The binder covers a patch of a Bacteroidota demethylmenaquinone methyltransferase where a helix runs through a loop into a strand, placing acidic side chains beside hydrophobic ones and exposed backbone.

Target sequence: MKSNTVTPYKNRLSKKEQVAGMFNHIAPRYDFLNHFLSLGIDRVWRRKVVKKLKENPPERMLDVACGTGDLAIATAKRIPDIKIDAVDIAAVMLERAGAKIDRRNLGFNVHLNIGDAEDLQFPDERFNAVTSAFGVRNFEDLEKGLSEMYRVLKKDGSIIILEFSQPRKGLFAMLFKLYFNAILPFIGRVFSGNNRAYAYLPESVNAFPERENFVKLLEQSGFKNSYFKTFTFGVACMYYGKK

Starting nanobody: EVQLVESGGGVVQPGGSLRLSCAASGFTYREIASYWYRQAAGIERELIASISLKGRGNYVKSVKGRFTISRDNSENTMYLQMNSLRAEDTGLYYCAKLIVFYDDETGLYRYGGNYWGQGTLVTVSS

Here is the predicted structure of the unmutated complex.
């Protein structure tokens, strides 16, 4: 059974405290490592999320577990006058997001917040869209996080989740599993010197209730017309739901 | 605990100027982002200006060219210089900051929070 009990470190801190600590520790190299380890394809996946948003452009969007701001920035560049709140529990990631947003003159489009996805500081029904890219696998209580994202979303608003998944079959799937579970953590360890933080990525992806199972969680949380779409031979999925 | 206190509000004639101050008190901390918000009667707070870590200001269209946000790190104070004031600028002005501090005991983790001041009233009338 896949579970949200996978943690970055083995200590007494909660998962959310451990996740925040991990990202604060690796934040200086995060953008480089993320793009290097994904071979840069993650930018393509984010553009597909923005394309989906453009079908019914939101006035107000919340980007949950925003990291260094890549999805919020991509969205603000492509949807004029959008108001985005971007929230992450890892303060150092937000510091880097702030620098990137300032460089692009997007400070009035994207407002940064420190926050916990499982207890969002926003009122009910504030946002037309809620997004999360590569964040939900890190939630301590996934159902509580989804419930909060449902709460802050307006009626007829949309949730869009982008997350890694595992290719299901074929030679590509076998080579991907070898790369993802053995080679990638080793490379990340050698490059950064912190083997536990970079082993966490494949472990958290393996534990995540992907595809059909995540769609069921979305519907259990109240979202309707939920579905997923695979990208890049099943390496990532975009999940969609409506309030 | 970090506290934000706004000051410098008051009554001013159209075309006049005011300088708002936002003083932060508390222990040593690192500021990630700072904002000025405005709340007119019966309306939700609206972001009007932000200042980056490197000191670059960003503004909504209605105040761009008239308002200037700045920071004095030696006094731990952020300012909003408001020129060419109009009646529609009347409202309660709030500063907000995203702040991080080191936990001296652990040294490895940064904790942070979203902080708001109580507001300072600006009234533009003849």
């Amino acid at each position: 059974m896949k579970s949200n009990t996978v943690t970055p470190y083995k200590n007494r801190l909660s998962k959310k405290e451990q996740v925040a600590g991990m990202f604060n520790h690796i934040a200086p190299r995060y953008d480089f490592l993320n793009h290097f380890l994904s071979l840069g394809i993650d930018r393509v996946w984010r553009r597909k999320v923005v394309k989906k948003l453009k079908e019914n452009p939101p006035e107000r969007m919340l980007d949950v577990a925003c990291g260094t701001g890549d999805l919020a920035i991509a969205t603000a560049k492509r949807i004029p006058d959008i108001k985005i709140d971007a929230v992450d529990i890892a303060a150092v990631m937000l510091e880097r997001a702030g620098a990137k947003i300032d460089r692009r003159n997007l400070g009035f489009n994207v407002h940064l917040n420190i926050g916990d996805a499982e207890d969002l500081q926003f009122p009910d029904e504030r946002f037309n869209a809620v997004t999360s890219a590569f964040g939900v696998r890190n939630f301590e209580d996934l159902e509580k996080g989804l419930s909060e994202m449902y709460r802050v979303l307006k009626k007829d608003g949309s949730i869009i989740i982008l997350e890694f998944s595992q290719p299901r079959k074929g030679l590509f799937a076998m080579l991907f599993k070898l790369y993802f579970n053995a080679i990638l953590p080793f490379i990340g360890r050698v490059f950064s010197g912190n083997n536990r933080a970079y082993a966490y990525l494949p472990e958290s992806v393996n534990a995540f209730p992907e595809r059909e199972n995540f769609v069921k969680l979305l519907e259990q949380s109240g979202f309707k017309n939920s579905y997923f779409k695979t990208f890049t031979f099943g390496v990532a999925c975009m999940y969609y739901g409506k309030k | 605990e970090v506290q934000l206190v706004e000051s410098g509000g008051g009554v001013v004639q159209p075309g006049g100027s005011l300088r708002l101050s936002c003083a932060a008190s508390g222990f040593t901390y690192r500021e990630i982002a700072s904002y000025w918000y405005r709340q007119a009667a019966g309306i939700e707070r609206e972001l009007i200006a932000s200042i980056s870590l490197k000191g670059r200001g960003n503004y909504v269209k209605s105040v761009k060219g008239r308002f200037t946000i700045s920071r004095d790190n030696s006094e731990n104070t952020m300012y909003l210089q408001m020129n060419s004031l109009r009646a529609e600028d009347t409202g309660l002005y709030y500063c907000a900051k995203l702040i991080v501090f080191y936990d001296d005991e652990t040294g490895l983790y940064r904790y942070g929070g979203n902080y708001w001041g109580q507001g300072t009233l600006v009234t533009v009338s003849s």

Numbering is sequential along each chain, with no antibody scheme. At the start, CDR1 lay across target Leu94, Glu95 and His111, CDR2 faced target Asp102 and the following loop, and CDR3 spanned target Ala91 and Ile114. All structures and outcomes here are computed predictions, untested at the bench.

## Trial 1: Positions 33, 58 and 100

With arginine in place of Ala33, tyrosine in place of Asn58 and isoleucine in place of Val100, predicted affinity went up. Where alanine had made no stable contact, Arg33 formed a salt bridge with target Asp102. Tyr58 hydrogen-bonded to the same carboxylate and lay against target Asn105 as well as Gly107, while Ile100 extended its reach from target Ala91 to Val92. These gains apparently outweighed losses that included binder Arg56's salt bridge, though no edit can be credited alone. The variant became the parent sequence.

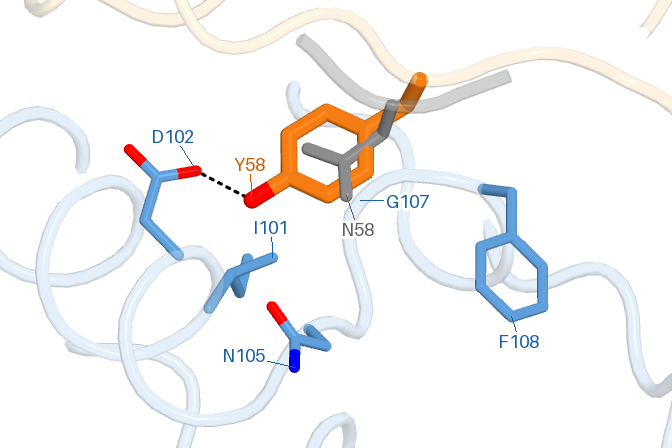
Tyrosine (orange) in place of Asn58 (gray), with target Asp102, Asn105, Gly107 and Phe108 in blue. In every panel, a dashed line is a polar contact in that particular model; only those that persist from model to model count as bonds in the text.

## Trial 2: Position 53

Next came serine in place of Leu53, and modelled affinity improved. Neither residue held a contact with the target, so the cause is unclear, although binder Tyr58 now also rested against target Asp102. The serine was carried forward.

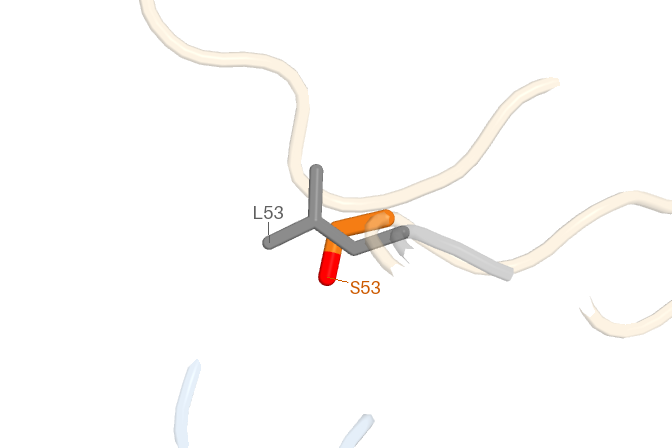
Serine in place of Leu53, with no target residue near enough to show.

## Trial 3: Positions 35, 59 and 114

The variant with valine in place of Tyr35, tryptophan in place of Tyr59 and tyrosine in place of Asn114 was predicted to bind far less strongly. It could not be placed reliably on the target. In the parent sequence, which stayed, Tyr35 and Asn114 bonded to the backbone of target Leu112 and Ile114, respectively, while Tyr59 only grazed target Phe108. Losing that hold on the strand is a plausible cause.

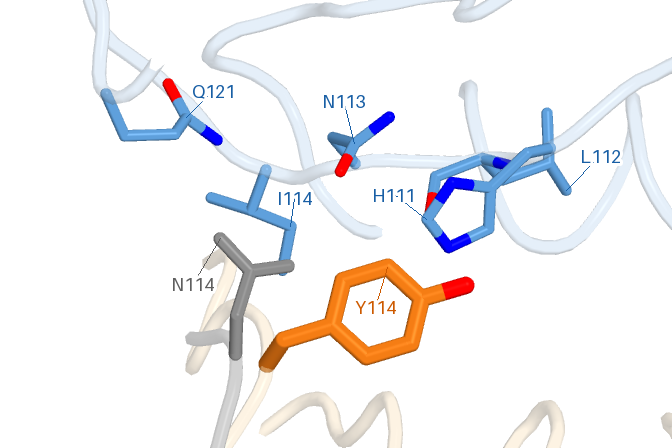
Tyrosine in place of Asn114, laid onto the parent's pose near target His111, Asn113 and Ile114.

## Trial 4: Position 58

With phenylalanine in place of Tyr58, the computed grip was looser than before. The ring still lay along the target loop, but without a hydroxyl it could not hydrogen-bond to target Asp102. New hydrogen bonds from binder Ser50 and Ser52 apparently did not compensate, and tyrosine was kept.

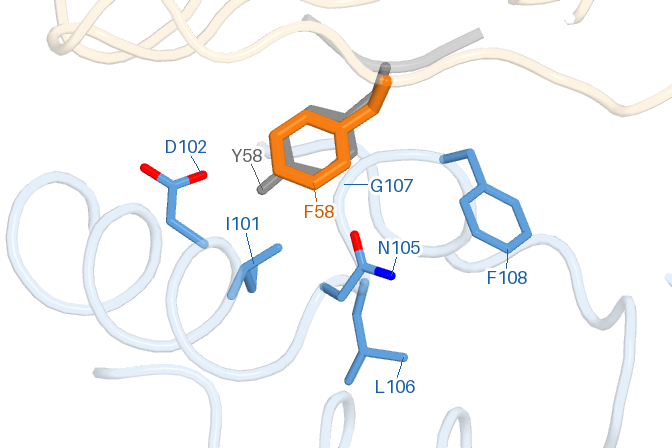
Phenylalanine in place of Tyr58, beside target Asp102, Asn105, Gly107 and Phe108.

## Trial 5: Positions 99 and 109 to 111

Valine in place of Ile99, proline in place of Tyr109, lysine in place of Arg110 and glycine in place of Tyr111 were evaluated together, and the prediction was favorable. Tyr109 had only brushed target Val92, whereas Pro109 settled against both it and target Asn24. The other edited positions had little or no contact before or after. Binder Tyr102 gained a hydrogen bond to target Glu95, and binder Leu98 met target Leu94, suggesting a better-seated CDR3. All four edits entered the parent sequence.

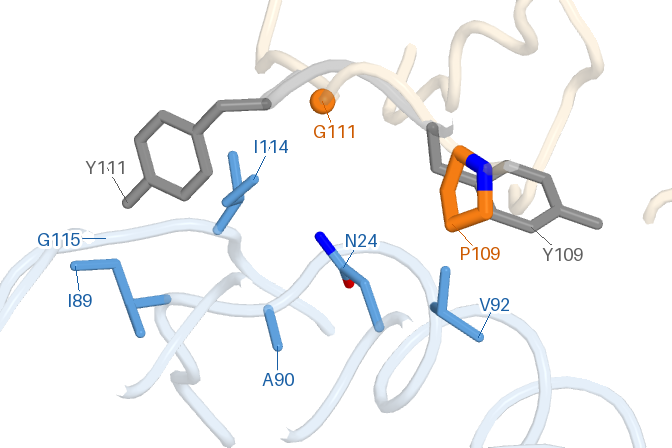
Proline in place of Tyr109 and glycine in place of Tyr111, near target Asn24, Val92 and Ile114.

## Trial 6: Position 33

With alanine in place of Arg33, predicted affinity held about steady. The salt bridge to target Asp102 and a hydrogen bond to the backbone of target Gly98 both disappeared. However, binder Arg56 took over the pairing with that aspartate and binder Ser52 came against it, which may have covered the loss. The parent sequence kept Arg33.

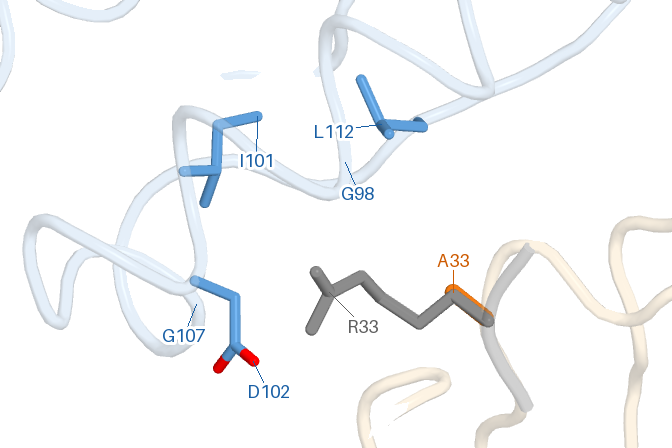
Alanine in place of Arg33, facing target Gly98, Ile101 and Asp102.

## Trial 7: Positions 58, 102, 111 and 112

This trial put leucine in place of Tyr58, lysine in place of Tyr102, phenylalanine in place of Gly111 and tyrosine in place of Gly112. Expected affinity worsened sharply, and no dependable binding arrangement emerged. The old tyrosines had bonded to target Asp102 and Glu95, and rings replacing glycines may also have distorted CDR3. The edits were dropped.

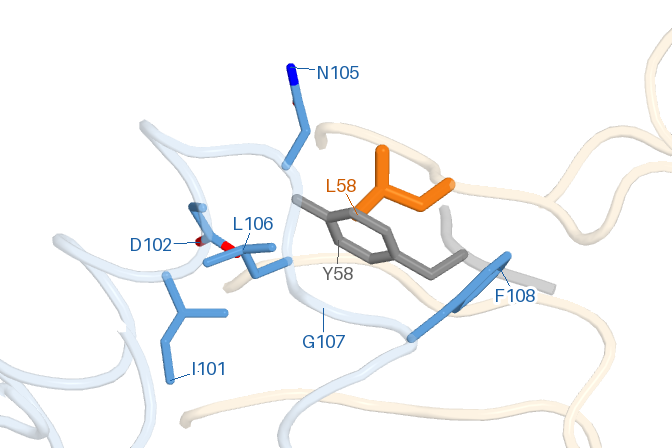
Leucine in place of Tyr58, with target Asp102, Asn105 and Phe108.

## Trial 8: Positions 33, 58 and 99

The variant carrying glycine in place of Arg33, threonine in place of Tyr58 and proline in place of Val99 was expected to bind much less strongly. Its position on the target was uncertain. Both side chains that had bonded to the carboxylate of target Asp102 were gone, and glycine and proline could have disturbed the binder's backbone. The parent sequence stood.

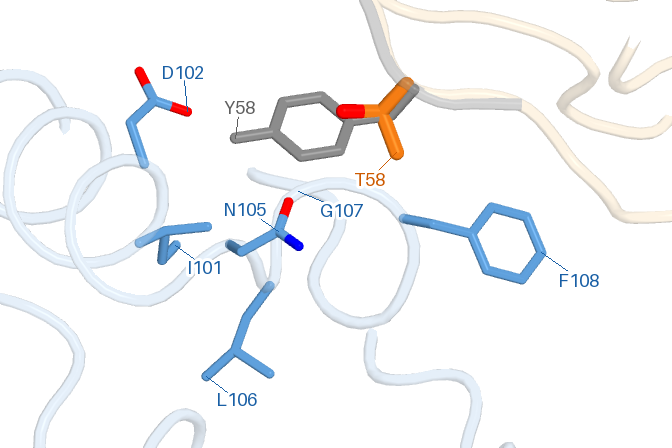
Threonine in place of Tyr58, laid onto the parent's pose beside target Asp102, Asn105 and Gly107.

## Trial 9: Position 111

With arginine in place of Gly111, the modelled grip was about as tight as before. Both residues only skimmed target Ala91, so the long side chain probably found room away from the interface. Added contacts from binder Ile32 and Tyr58 brought no clear benefit, and glycine stayed.

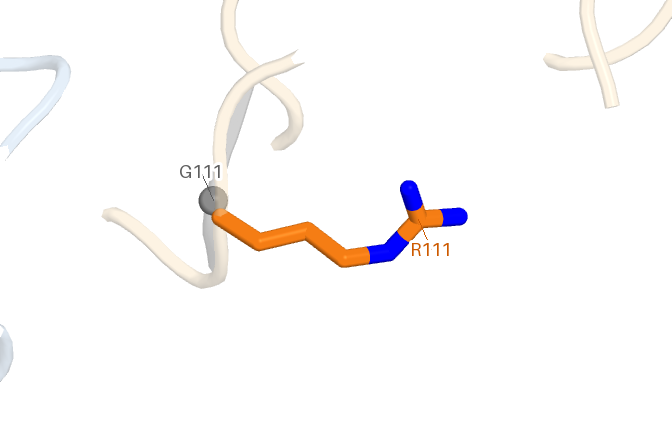
Arginine in place of Gly111, with no target residue close enough to draw.

## Trial 10: Positions 32, 33, 59 and 98

Tryptophan in place of Ile32, tyrosine in place of Arg33, phenylalanine in place of Tyr59 and valine in place of Leu98 were assessed, and the prediction was strongly unfavorable. Trp32 and Tyr33 both reached target Leu112, but the shorter Val98 lost target Leu94 and Leu112, and binder Tyr35 and Tyr37 let go of target His111. Binder Arg56 again supplied the missing salt bridge, so the damage more likely arose along the strand. Nothing was retained.

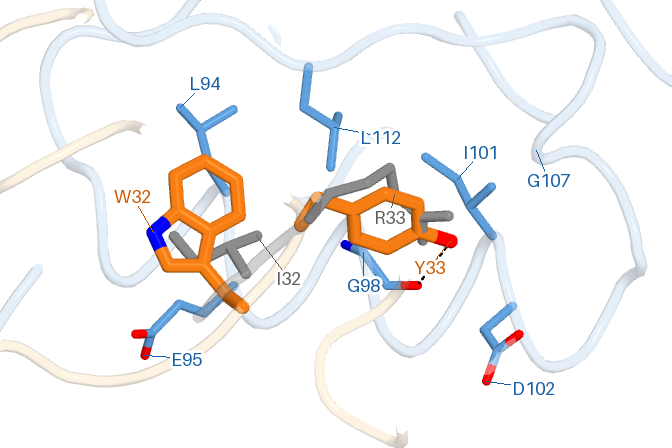
Tyrosine in place of Arg33 and tryptophan in place of Ile32, near target Leu94, Gly98, Asp102 and Leu112.

## Trial 11: Position 33

With lysine in place of Arg33, computed affinity went down. Lysine bonded to the backbone of target Gly107 instead of engaging target Gly98 and Asp102. Alanine had lost the same contacts at no clear cost, with the same help from binder Arg56, so lysine perhaps carried its own penalty, such as a poorly compensated charge in the interface. Arginine remained.

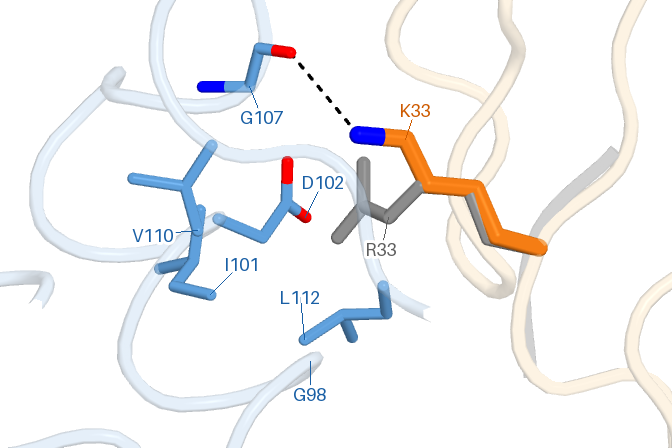
Lysine in place of Arg33, among target Gly98, Asp102 and Gly107.

## Trial 12: Positions 35, 58, 100 and 113

Here the edits were phenylalanine in place of Tyr35, isoleucine in place of Tyr58, methionine in place of Ile100 and leucine in place of Gly113. Predicted affinity worsened greatly, and the modelled complex was too uncertain to read. Removing the hydroxyls that had bonded to target Leu112 and Asp102 may have contributed, as may new bulk near target Ile114. The variant was set aside.

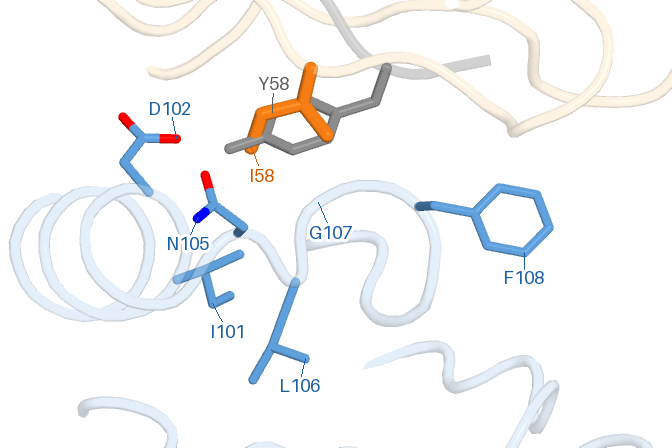
Isoleucine in place of Tyr58, with target Asp102, Gly107 and Phe108.

## Trial 13: Positions 56, 102, 109 and 114

The variant with serine in place of Arg56, histidine in place of Tyr102, tyrosine in place of Pro109 and tyrosine in place of Asn114 was predicted to bind far more weakly. Tyr109 kept proline's partners, but Ser56 lost the hydrogen bonds to target Asp102 and Asn105, and His102 lost the one to target Glu95. Tyr114 still touched target Ile114 without bonding to its backbone. These polar losses probably added up, and the parent sequence was unchanged.

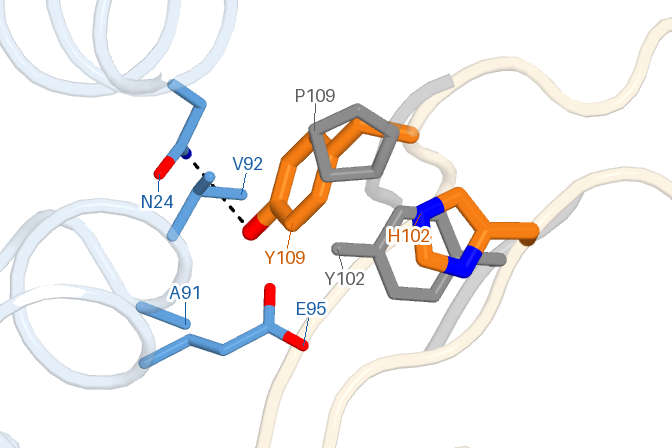
Tyrosine in place of Pro109 and histidine in place of Tyr102, near target Asn24, Val92 and Glu95.

## Trial 14: Positions 30, 56, 58 and 114

With glycine in place of Arg30, leucine in place of Arg56, phenylalanine in place of Tyr58 and tyrosine in place of Asn114, the expected grip was much looser. The binder sat differently: Gly30 and Leu56 held nothing, Phe58 lay on target Asp102 and Arg103, and Tyr114 moved to target His111 and Leu112. The lost polar links, including Arg30's salt bridge to target Glu95, had presumably helped set the orientation. These edits were discarded.

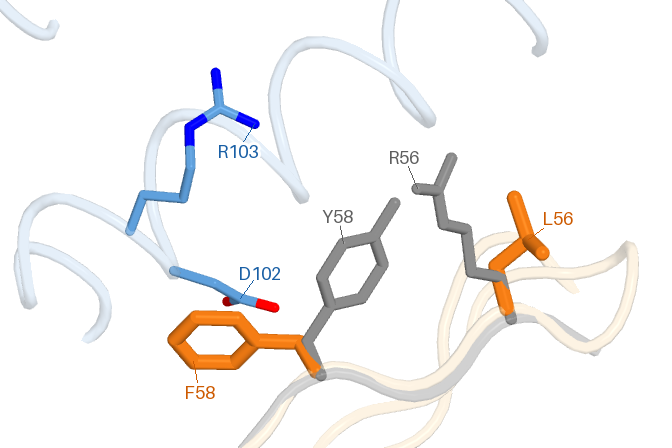
Phenylalanine in place of Tyr58 and leucine in place of Arg56 near target Asp102 and Arg103, with the old binder laid onto the new pose.

## Trial 15: Positions 33, 56, 58 and 100

For alanine in place of Arg33, lysine in place of Arg56, leucine in place of Tyr58 and valine in place of Ile100, the computed verdict was strongly unfavorable. Lys56 and Leu58 still reached the target loop, but no edited residue bonded to target Asp102, and Val100 lost target Val92 and Glu95. Alanine alone had been tolerated, perhaps because binder Arg56 and Tyr58 were there to hold the aspartate. The parent sequence was kept.

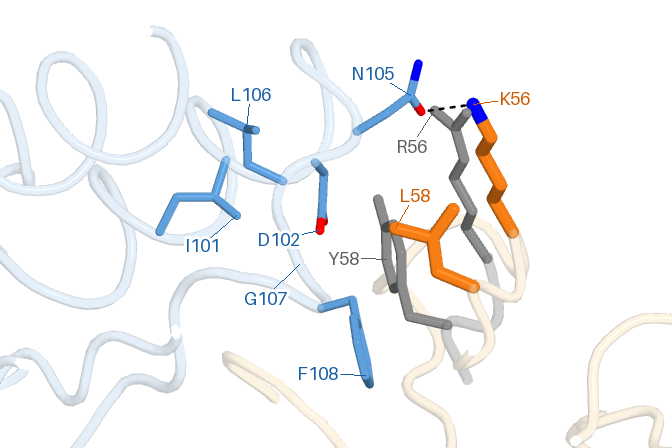
Leucine in place of Tyr58 and lysine in place of Arg56, beside target Asp102, Asn105 and Gly107.

## Trial 16: Positions 35, 58 and 99

With leucine in place of Tyr35, histidine in place of Tyr58 and tryptophan in place of Val99, predicted affinity fell steeply. No trustworthy placement was found. The tyrosines' bonds to target Leu112 and Asp102 were likely lost, and tryptophan may have crowded CDR3. None of the edits was adopted.

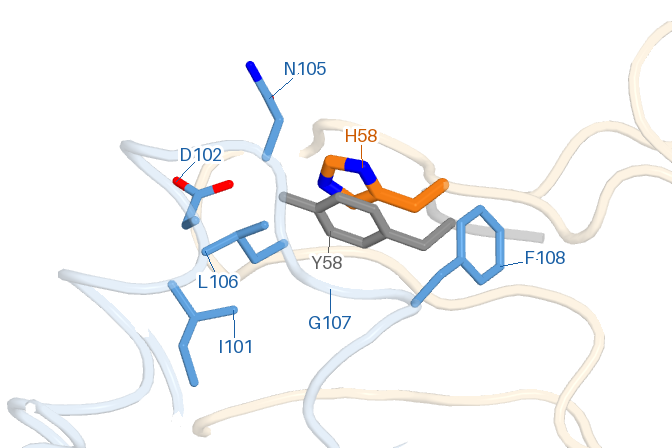
Histidine in place of Tyr58, with target Asp102, Asn105 and Phe108.

## What the predictions favor

The best design came from trial 5, included the edits of trials 1 and 2, and was predicted to bind far better than the start.

Final sequence: EVQLVESGGGVVQPGGSLRLSCAASGFTYREIRSYWYRQAAGIERELIASISSKGRGYYVKSVKGRFTISRDNSENTMYLQMNSLRAEDTGLYYCAKLVIFYDDETGLPKGGGNYWGQGTLVTVSS

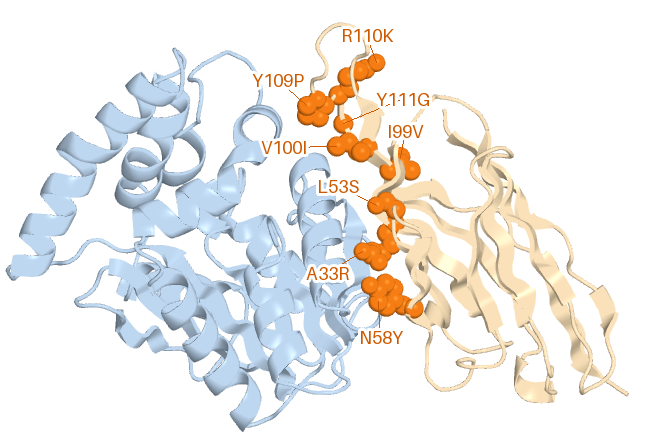
The final complex, with the target pale blue, the binder pale orange and side chains changed from the start as orange spheres.

The predictions favor a binder that surrounds target Asp102 with hydrogen-bond donors and positive charge. Binder Tyr58 has the clearest support, since removing its hydroxyl alone was costly. Arginine suits binder positions 33 and 56, and with Arg56 present, position 33 tolerated alanine better than lysine. Serine is preferred to leucine at binder position 53, for reasons the contacts leave open.

Evidence elsewhere comes from contacts and combined edits. It favors binder Tyr35, Tyr37 and Asn114 for hydrogen bonds along the target strand, binder Arg30 and Tyr102 for target Glu95, and nonpolar binder Ile32, Leu98, Ile100 and Pro109 over the hydrophobic surface. The main things to avoid are stripping several polar anchors at once and trading them for bulk that touches the target without bonding to it.